A phenylalanine in a surface loop offers its aromatic ring at this site on the MI domain of Arabidopsis thaliana MA3 domain-containing translation regulatory factor 3. A second phenylalanine follows it, and nearby helices supply polar and positively charged side chains.

Target sequence: DAKDKISNLLEEYESSGLVSEACKCIHELGMPFFNHEVVKKALVMGMEKKKDKMMLDLLQESFSEGLITTNQMTKGFTRVKDGLEDLALDIPNAKEKFNDYVEYGKKNGWVSSSFLTSLTE

Starting minibinder, 85 residues: SADVERVVAIFRELAKDDEKYLSFLEFVRKNAENKDLREIAQEMIEDVEAQGSAVLEEQIQSLKNASPKLRKGFIKEYEKWNPNN

Here is the predicted structure of the unmutated complex.
């Protein structure tokens, strides 16, 4: 049920483009223990719909407001990483896009500068 | 509010003993009627297993921002789990 509400929130944001309204909706949902799911779904939706900037803008605003924490960002990014092989079957350049997302997250303090170095590098 | 104070007090007491903290969360994960509450308990367990006791304070602070329905759900499950402890 929470996962459905998060999907609906992100679909509305994709349609509206209103970052502030999306952040308000995340807060009002009152389910902070699912914020990592917001991160995961936003990243995947950005890849699938070629809406990278739109979804990264939402994550950055949510982070800057203190709505989504570094721990929650890390958990969400990790969930995407764990499913990346499956995503790559359907999404061209999913691995390259994910690496770009990780670098963006490192630059903005969402995740540790060593996030991916422990797995393949 | 009274539910915020109560749920925080419950979890701070549980946090004194990691085994009790996890035991309660496992009870919630297995027994709560509310699906979201079961899933939240699972997510909290995973975070404790991954990060150890360092994550407990963040989890307690997050309960303050959870909806009243979720906080009251944890209180209800606590009363079932520990009626005479």
């Amino acid at each position: 049920d929470a996962k459905d509400k998060i999907s609906n929130l992100l679909e509305e944001y994709e349609s509206s483009g209103l970052v502030s309204e999306a952040c308000k909706c995340i807060h009002e949902l009152g389910m902070p223990f699912f914020n990592h799911e917001v991160v995961k779904k936003a990243l995947v939706m950005g890849m699938e719909k070629k809406k990278d900037k739109m979804m990264l803008d939402l994550l950055q605003e949510s982070f800057s407001e203190g709505l989504i924490t570094t721990n929650q960002m890390t958990k969400g990014f990790t969930r995407v990483k764990d499913g990346l092989e499956d995503l790559a079957l359907d999404i061209p350049n999913a691995k390259e896009k994910f690496n770009d997302y990780v670098e963006y997250g490192k630059k903005n303090g969402w995740v540790s500068s060593s996030f991916l170095t422990s797995l393949t590098e | 509010s009274a539910d915020v104070e109560r749920v925080v007090a419950i979890f701070r007491e549980l946090a004194k003993d990691d085994e009790k903290y996890l035991s309660f969360l496992e009870f919630v994960r297995k027994n709560a009627e509310n699906k979201d509450l079961r899933e939240i308990a699972q997510e909290m367990i995973e975070d404790v297993e991954a990060q150890g006791s360092a994550v407990l304070e963040e989890q307690i602070q997050s309960l303050k921002n959870a909806s009243p329905k979720l906080r009251k759900g944890f209180i209800k499950e606590y009363e079932k789990w520990n009626p005479n402890n």

The two rings, Phe33 and Phe34 of the target, meet the binder's third and fourth helices. All structures here are predicted, and every outcome is computed from them rather than measured. Replacements are always in the binder, and each candidate is built on, and compared with, the best design so far.

What does N34D+E39G do? Binder Asn34 sits in a loop without steady target contact, while Glu39 in helix 3 rests against target Phe34.

Result: Computed binding stays about level, and neither replacement is kept. Gly39 only grazes target Phe34, but binder Glu43 now leans on that ring, which may make up for the missing side chain.

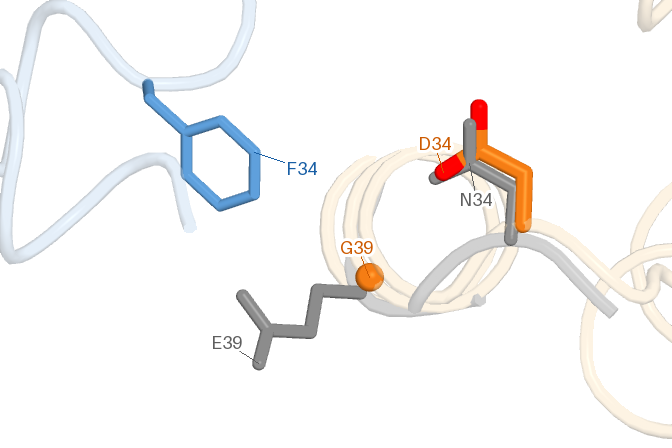
N34D+E39G near target Phe34, with old side chains gray, new ones orange and target residues blue. Only one of the repeated predictions is pictured each time, with dashes for its possible hydrogen bonds; the text goes by what most predictions agree on, which may be fewer bonds.

How does E58D+A66S+S67A fare? Glu58 in helix 4 hydrogen-bonds to target Thr69 and Asn71. In the following loop, Ala66 brushes target Gly30 and Pro32, and Ser67 shares a backbone hydrogen bond with Gly30.

Result: The set is predicted to be harmless but is not adopted. The shorter Asp58 still reaches target Asn71, though not Thr69. Ala67 nestles against Gly30 and keeps the backbone bond, which needs no serine hydroxyl.

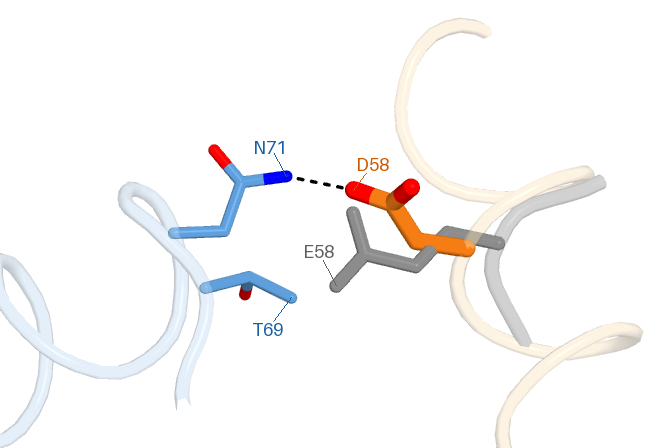
E58D beside target Thr69 and Asn71.

What follows from D36I+I40T+M44Y, all in helix 3? Asp36 skims target Ala2, Met31 and Phe34, Ile40 lies against both target phenylalanines, and Met44 meets Phe33.

Result: Computed binding goes down sharply, and the binder cannot be placed reliably. Polar threonine may suit the rings poorly, or tyrosine may crowd them, but the effects of the replacements cannot be separated.

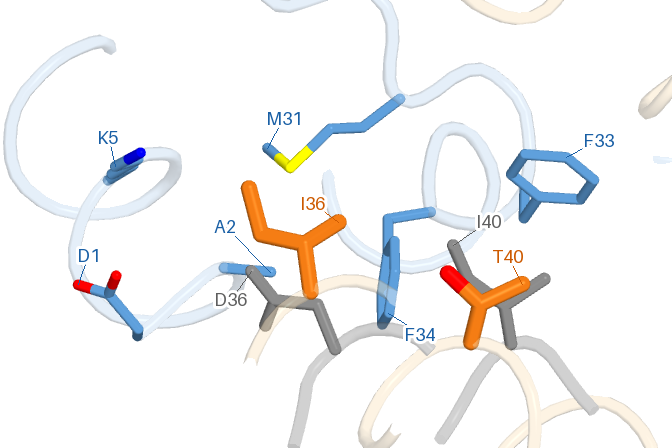
D36I+I40T with target Asp1, Ala2, Met31, Phe33 and Phe34.

What about K35S+S67A+P83K? Lys35 in helix 3 just reaches target Asp1, Ser67 bonds to target Gly30, and loop residue Pro83 has no steady partner on the target.

Result: Predicted binding is essentially unchanged, so the starting design stays. Ser35 lets go of Asp1, a faint contact that seems dispensable here, and Ala67 again preserves the backbone bond.

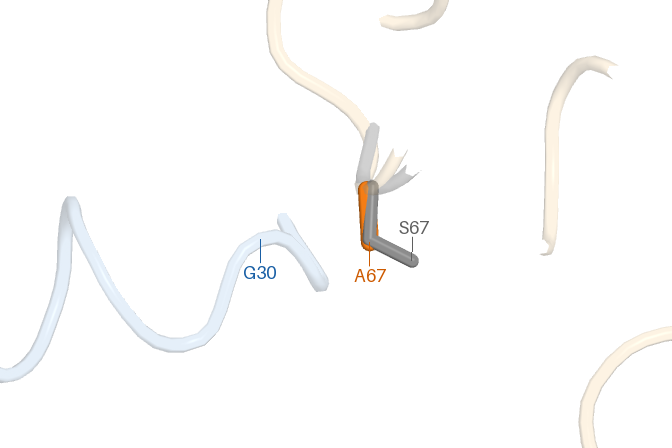
S67A next to target Gly30.

How does the complex respond to K35N+I40L+E43W? In helix 3, Lys35 grazes target Asp1 and Ile40 contacts both rings. Glu43 rests on target His36 and forms salt bridges with target Lys75 and Arg79.

Result: These replacements are predicted to destabilize the complex greatly, leaving no dependable binding geometry. Tryptophan cannot supply the negative charge those bridges need, a plausible cause, although leucine's different branching could also matter.

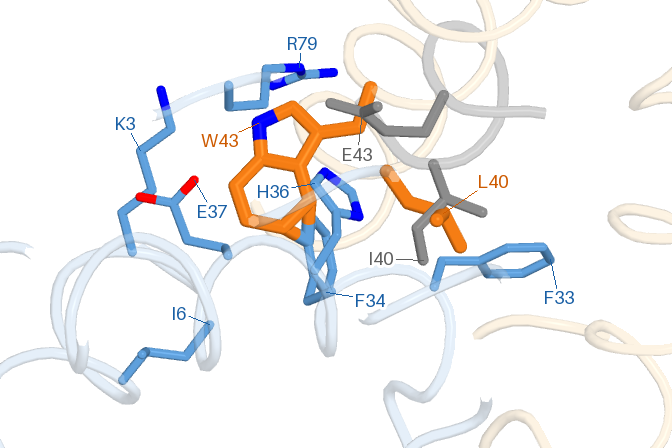
I40L+E43W among target Phe33, Phe34, His36 and Arg79.

What comes of E19K+Q61H+S67A? Binder Glu19 in helix 2 and Gln61 in helix 4 have no lasting target contact, while Ser67 makes its backbone bond with target Gly30.

Result: Computed binding hardly moves, and none of the replacements carries forward. Ala67 keeps the bond and sits against Gly30. Lys19 and His61 find no steady partner either, which probably explains why even a charge reversal is tolerated.

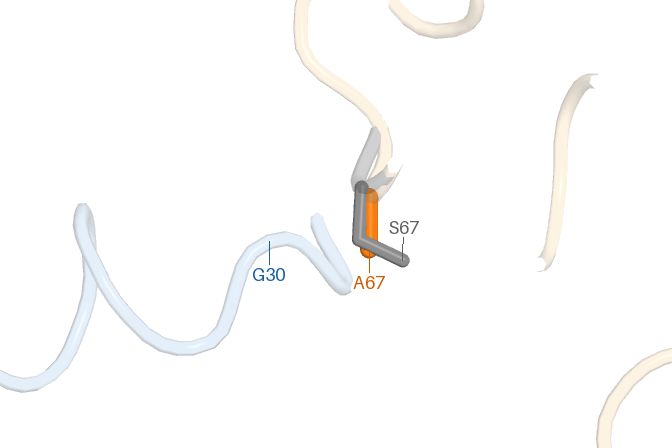
S67A against target Gly30.

What happens with E39Y+E46Q? Both positions lie in helix 3, where Glu39 touches target Phe34 and Glu46 pairs with target Arg79.

Result: Computed binding falls steeply, with no trustworthy placement of the binder. Glutamine keeps the approximate shape of glutamate but lacks its charge, so a lost salt bridge may be responsible. This candidate does not separate that effect from the tyrosine's.

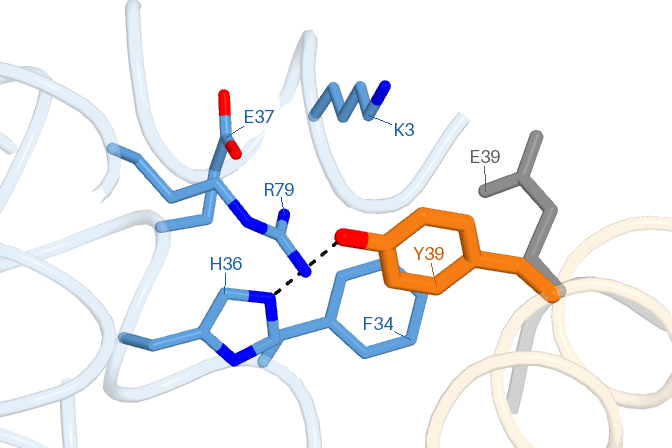
E39Y with target Lys3, Phe34, His36, Glu37 and Arg79.

What is the effect of D36R+I40V? Asp36 lightly touches target Ala2, Met31 and Phe34, and Ile40 spans the two rings.

Result: The pair is predicted to be very harmful, and the binder's position becomes uncertain. Reversing a charge and trimming a hydrophobic side chain could each contribute.

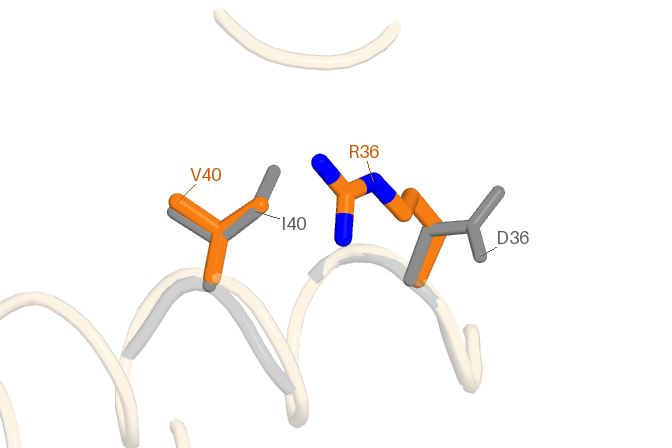
D36R+I40V, with the previous binder laid onto the new pose.

Where does D36I+Q59A lead? Asp36 lies at the fringe of target Phe34, while Gln59 in helix 4 presses on target Phe33.

Result: Computed binding goes down a long way. Ile36 gains contact with Phe34, but Ala59 scarcely reaches Phe33, and binder Glu58 trades its hydrogen bond with target Asn71 for one with Gln72. Uncovering Phe33 may be costly, though every candidate replacing Asp36 has also fared badly.

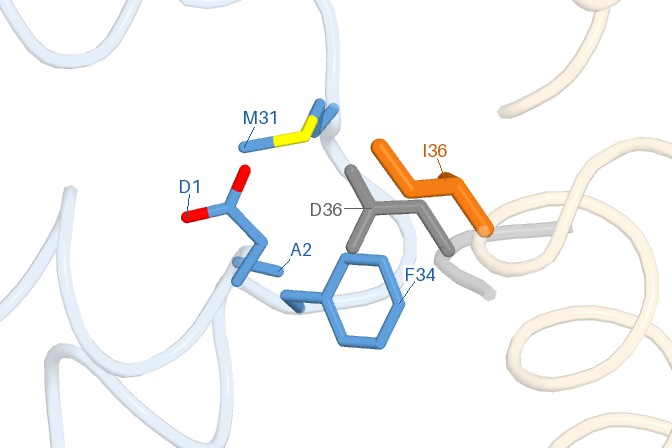
D36I with target Asp1, Ala2, Met31 and Phe34.

What does S62N+A66S do? Ser62 in helix 4 sits against target Pro32 and Phe33, and loop residue Ala66 brushes target Gly30 and Pro32.

Result: Computed binding goes up, and this becomes the best design so far. Asn62 keeps both partners, while Ser66 makes only glancing contacts. Elsewhere, binder Asp36 settles against target Phe34 and binder Leu70 against target Met31. The larger asparagine may fill the space beside Pro32 better. It is the likelier contributor, since A66S appeared in an earlier neutral set, but it is not tested alone.

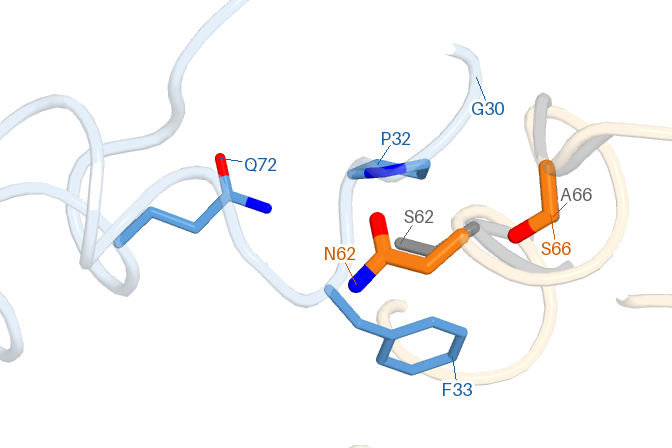
S62N+A66S with target Gly30, Pro32, Phe33 and Gln72.

How does E33K+Q61R fare? Neither binder Glu33, in a loop, nor Gln61, in helix 4, has a steady target contact.

Result: The pair is predicted to be harmless and is left behind. Arg61 only skims target Thr69. Binder Asp36 loses its contact with Phe34, suggesting that this contact is not essential to the preceding gain.

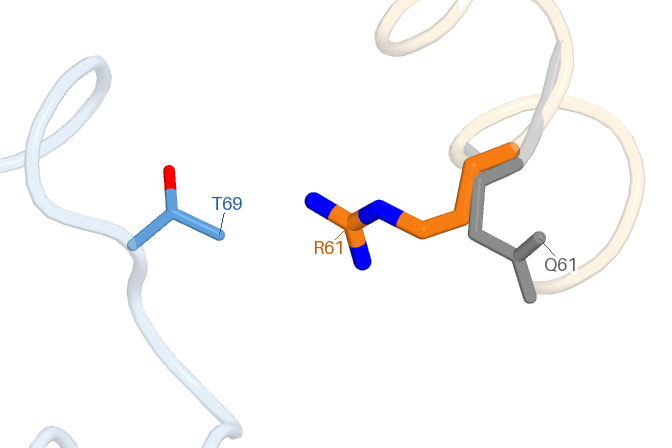
Q61R near target Thr69.

How does A15G+V55I+N65M compare? Ala15 in helix 1 and Val55 in helix 4 make no lasting target contact, while Asn65, also in helix 4, grazes target Gly30 and Pro32.

Result: The set is predicted to stabilize the complex, and all three replacements carry forward. Ile55 now reaches target Asn71 and Met65 lies against Pro32, while Gly15 stays out of the interface. The added nonpolar contact probably outweighs the contacts lost by binder Asp36 and Leu70, although no single replacement can take the credit.

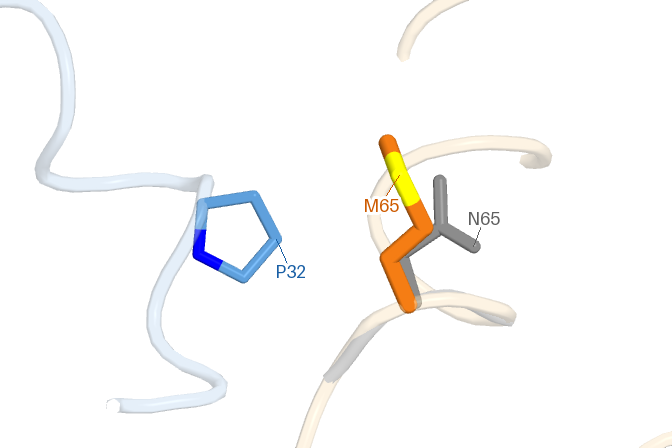
N65M beside target Pro32.

What comes of K35S+Q59L? In the best design so far, Lys35 forms a salt bridge with target Asp1, and Gln59 still rests on target Phe33.

Result: Computed binding drops heavily. The bridge disappears and Leu59 hardly meets Phe33, although binder Leu70 now contacts that ring. K35S was tolerated earlier, which casts suspicion on Q59L, but Lys35 had no bridge to lose then. A more hydrophobic side chain does not necessarily fit an aromatic neighbor better.

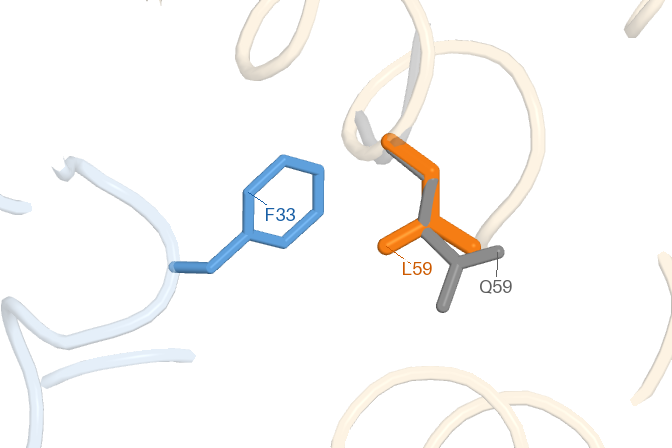
Q59L beside target Phe33.

What about E39Y+L70T? Glu39 touches target Phe34 and lies near the like charge of target Asp1. Leu70 in helix 5 skims target Gly30 and Met31.

Result: Predicted binding holds about steady, and neither replacement is retained. Tyr39 only brushes Phe34, Thr70 has no steady contact, and binder Gln59 eases off Phe33. Tolerance of tyrosine here points toward E46Q as the trouble in E39Y+E46Q, though the surrounding sequence differs.

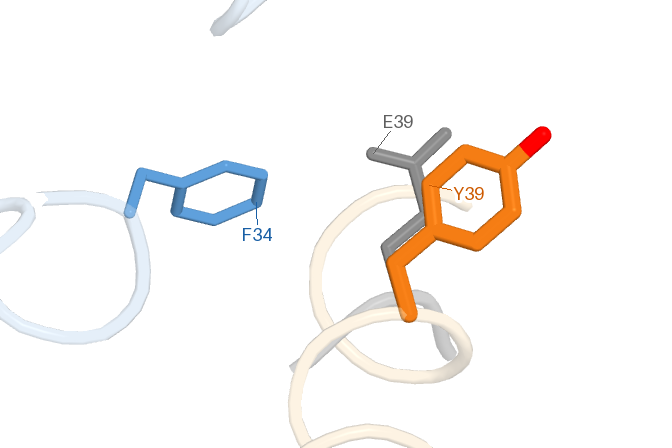
E39Y beside target Phe34.

How does K35Y+E43W+I55T fare? Lys35 pairs with target Asp1, Glu43 touches target His36 and bridges to Lys75 and Arg79, and Ile55 contacts target Asn71.

Result: The combination is predicted to be severely harmful. Trp43 lies against target Phe34 and His36 but makes no salt bridges, and Tyr35 and Thr55 have no steady partners. Binder Glu46 also loses its bridge to Arg79. Aromatic contact apparently cannot repay these combined losses.

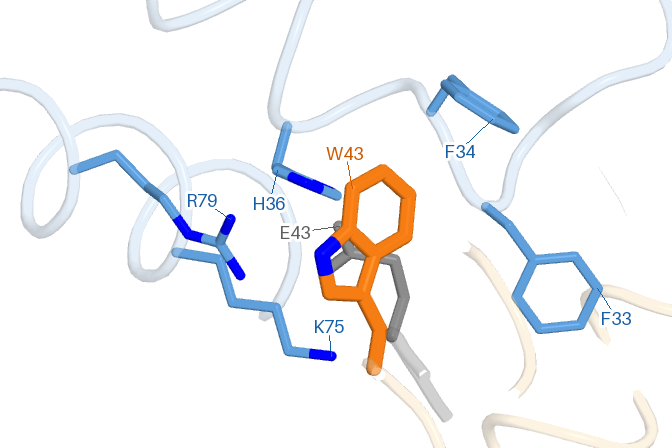
E43W with target Phe33, Phe34, His36, Lys75 and Arg79.

What follows from I55L+E58L+N62F, all in helix 4? Ile55 touches target Asn71, Glu58 hydrogen-bonds to target Thr69 and Asn71, and Asn62 meets target Pro32 and Phe33.

Result: Computed binding goes down greatly, and no reliable arrangement emerges. The Leu58 side chain cannot form hydrogen bonds, and Phe62 may be too bulky for a space that accepts serine or asparagine. Neither explanation is tested separately.

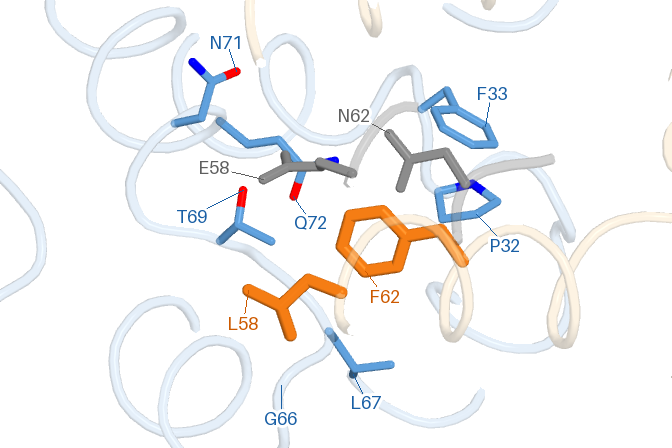
E58L+N62F with target Pro32, Phe33, Thr69 and Asn71.

What is the effect of D47Y+E58T? Asp47 in helix 3 forms a salt bridge with target Lys75, and Glu58 bonds to target Thr69 and Asn71.

Result: The pair is predicted to destabilize the complex strongly, leaving the binder's placement unresolved. Losing two carboxylates is a likely reason: tyrosine offers Lys75 no charge, and threonine may be too short to maintain the hydrogen bonds.

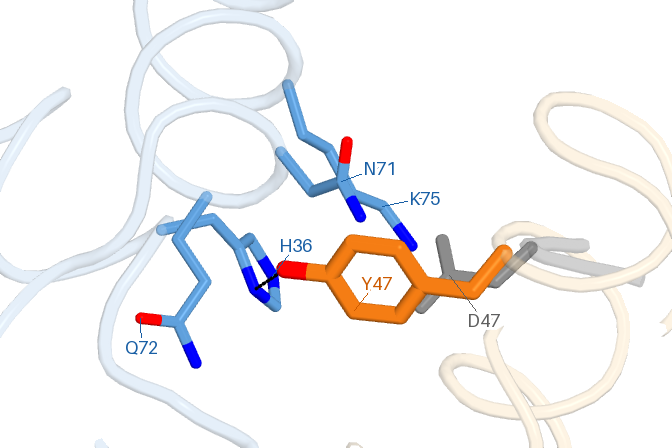
D47Y with target His36, Asn71, Gln72 and Lys75.

What happens with N34D+L70F? Binder Asn34 has no steady target contact, and Leu70 only grazes target Gly30 and Met31.

Result: The pair is predicted to be helpful, and both replacements are kept. Phe70 rests against Met31, whose flexible, sulfur-containing side chain generally suits an aromatic partner. This contact is the likelier cause, since Asp34 remains out of contact and also appeared in a neutral candidate.

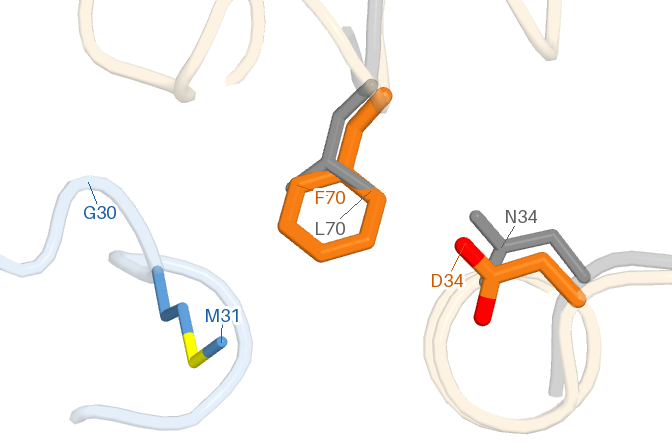
N34D+L70F with target Gly30 and Met31.

The best design overall carries A15G+N34D+V55I+S62N+N65M+A66S+L70F, and its predicted binding is far better than that of the starting design.

Final sequence: SADVERVVAIFRELGKDDEKYLSFLEFVRKNAEDKDLREIAQEMIEDVEAQGSAILEEQIQNLKMSSPKFRKGFIKEYEKWNPNN

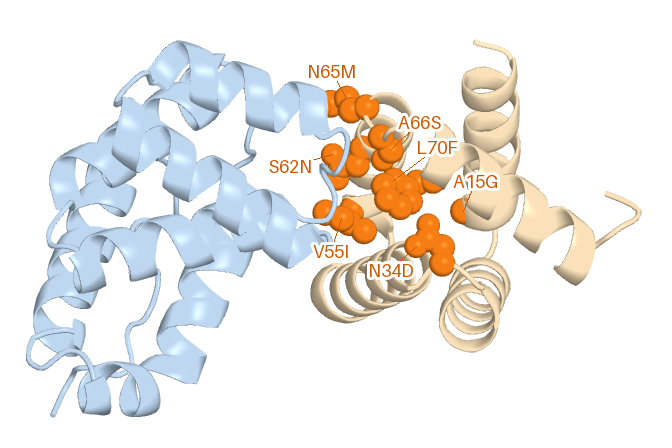
The whole final complex, with the target pale blue, the binder pale orange and side chains that differ from the start as orange spheres.

The predictions favor a binder that surrounds target Phe33 with hydrophobic Ile40, Met44 and Leu63, together with the amides Gln59 and Asn62. They favor acidic side chains at binder positions 43, 46 and 47, facing target Lys75 and Arg79, and a hydrogen-bonding carboxylate at 58 for target Asn71. Around this center, the preferred design places isoleucine at 55, methionine at 65 and an aromatic ring at 70. Binder position 39 appears tolerant, and position 67 makes its backbone bond with either serine or alanine. The predictions argue against combinations that remove those acids, replace Asp36, reshape Ile40 or Gln59, or put large rings at 44 or 62.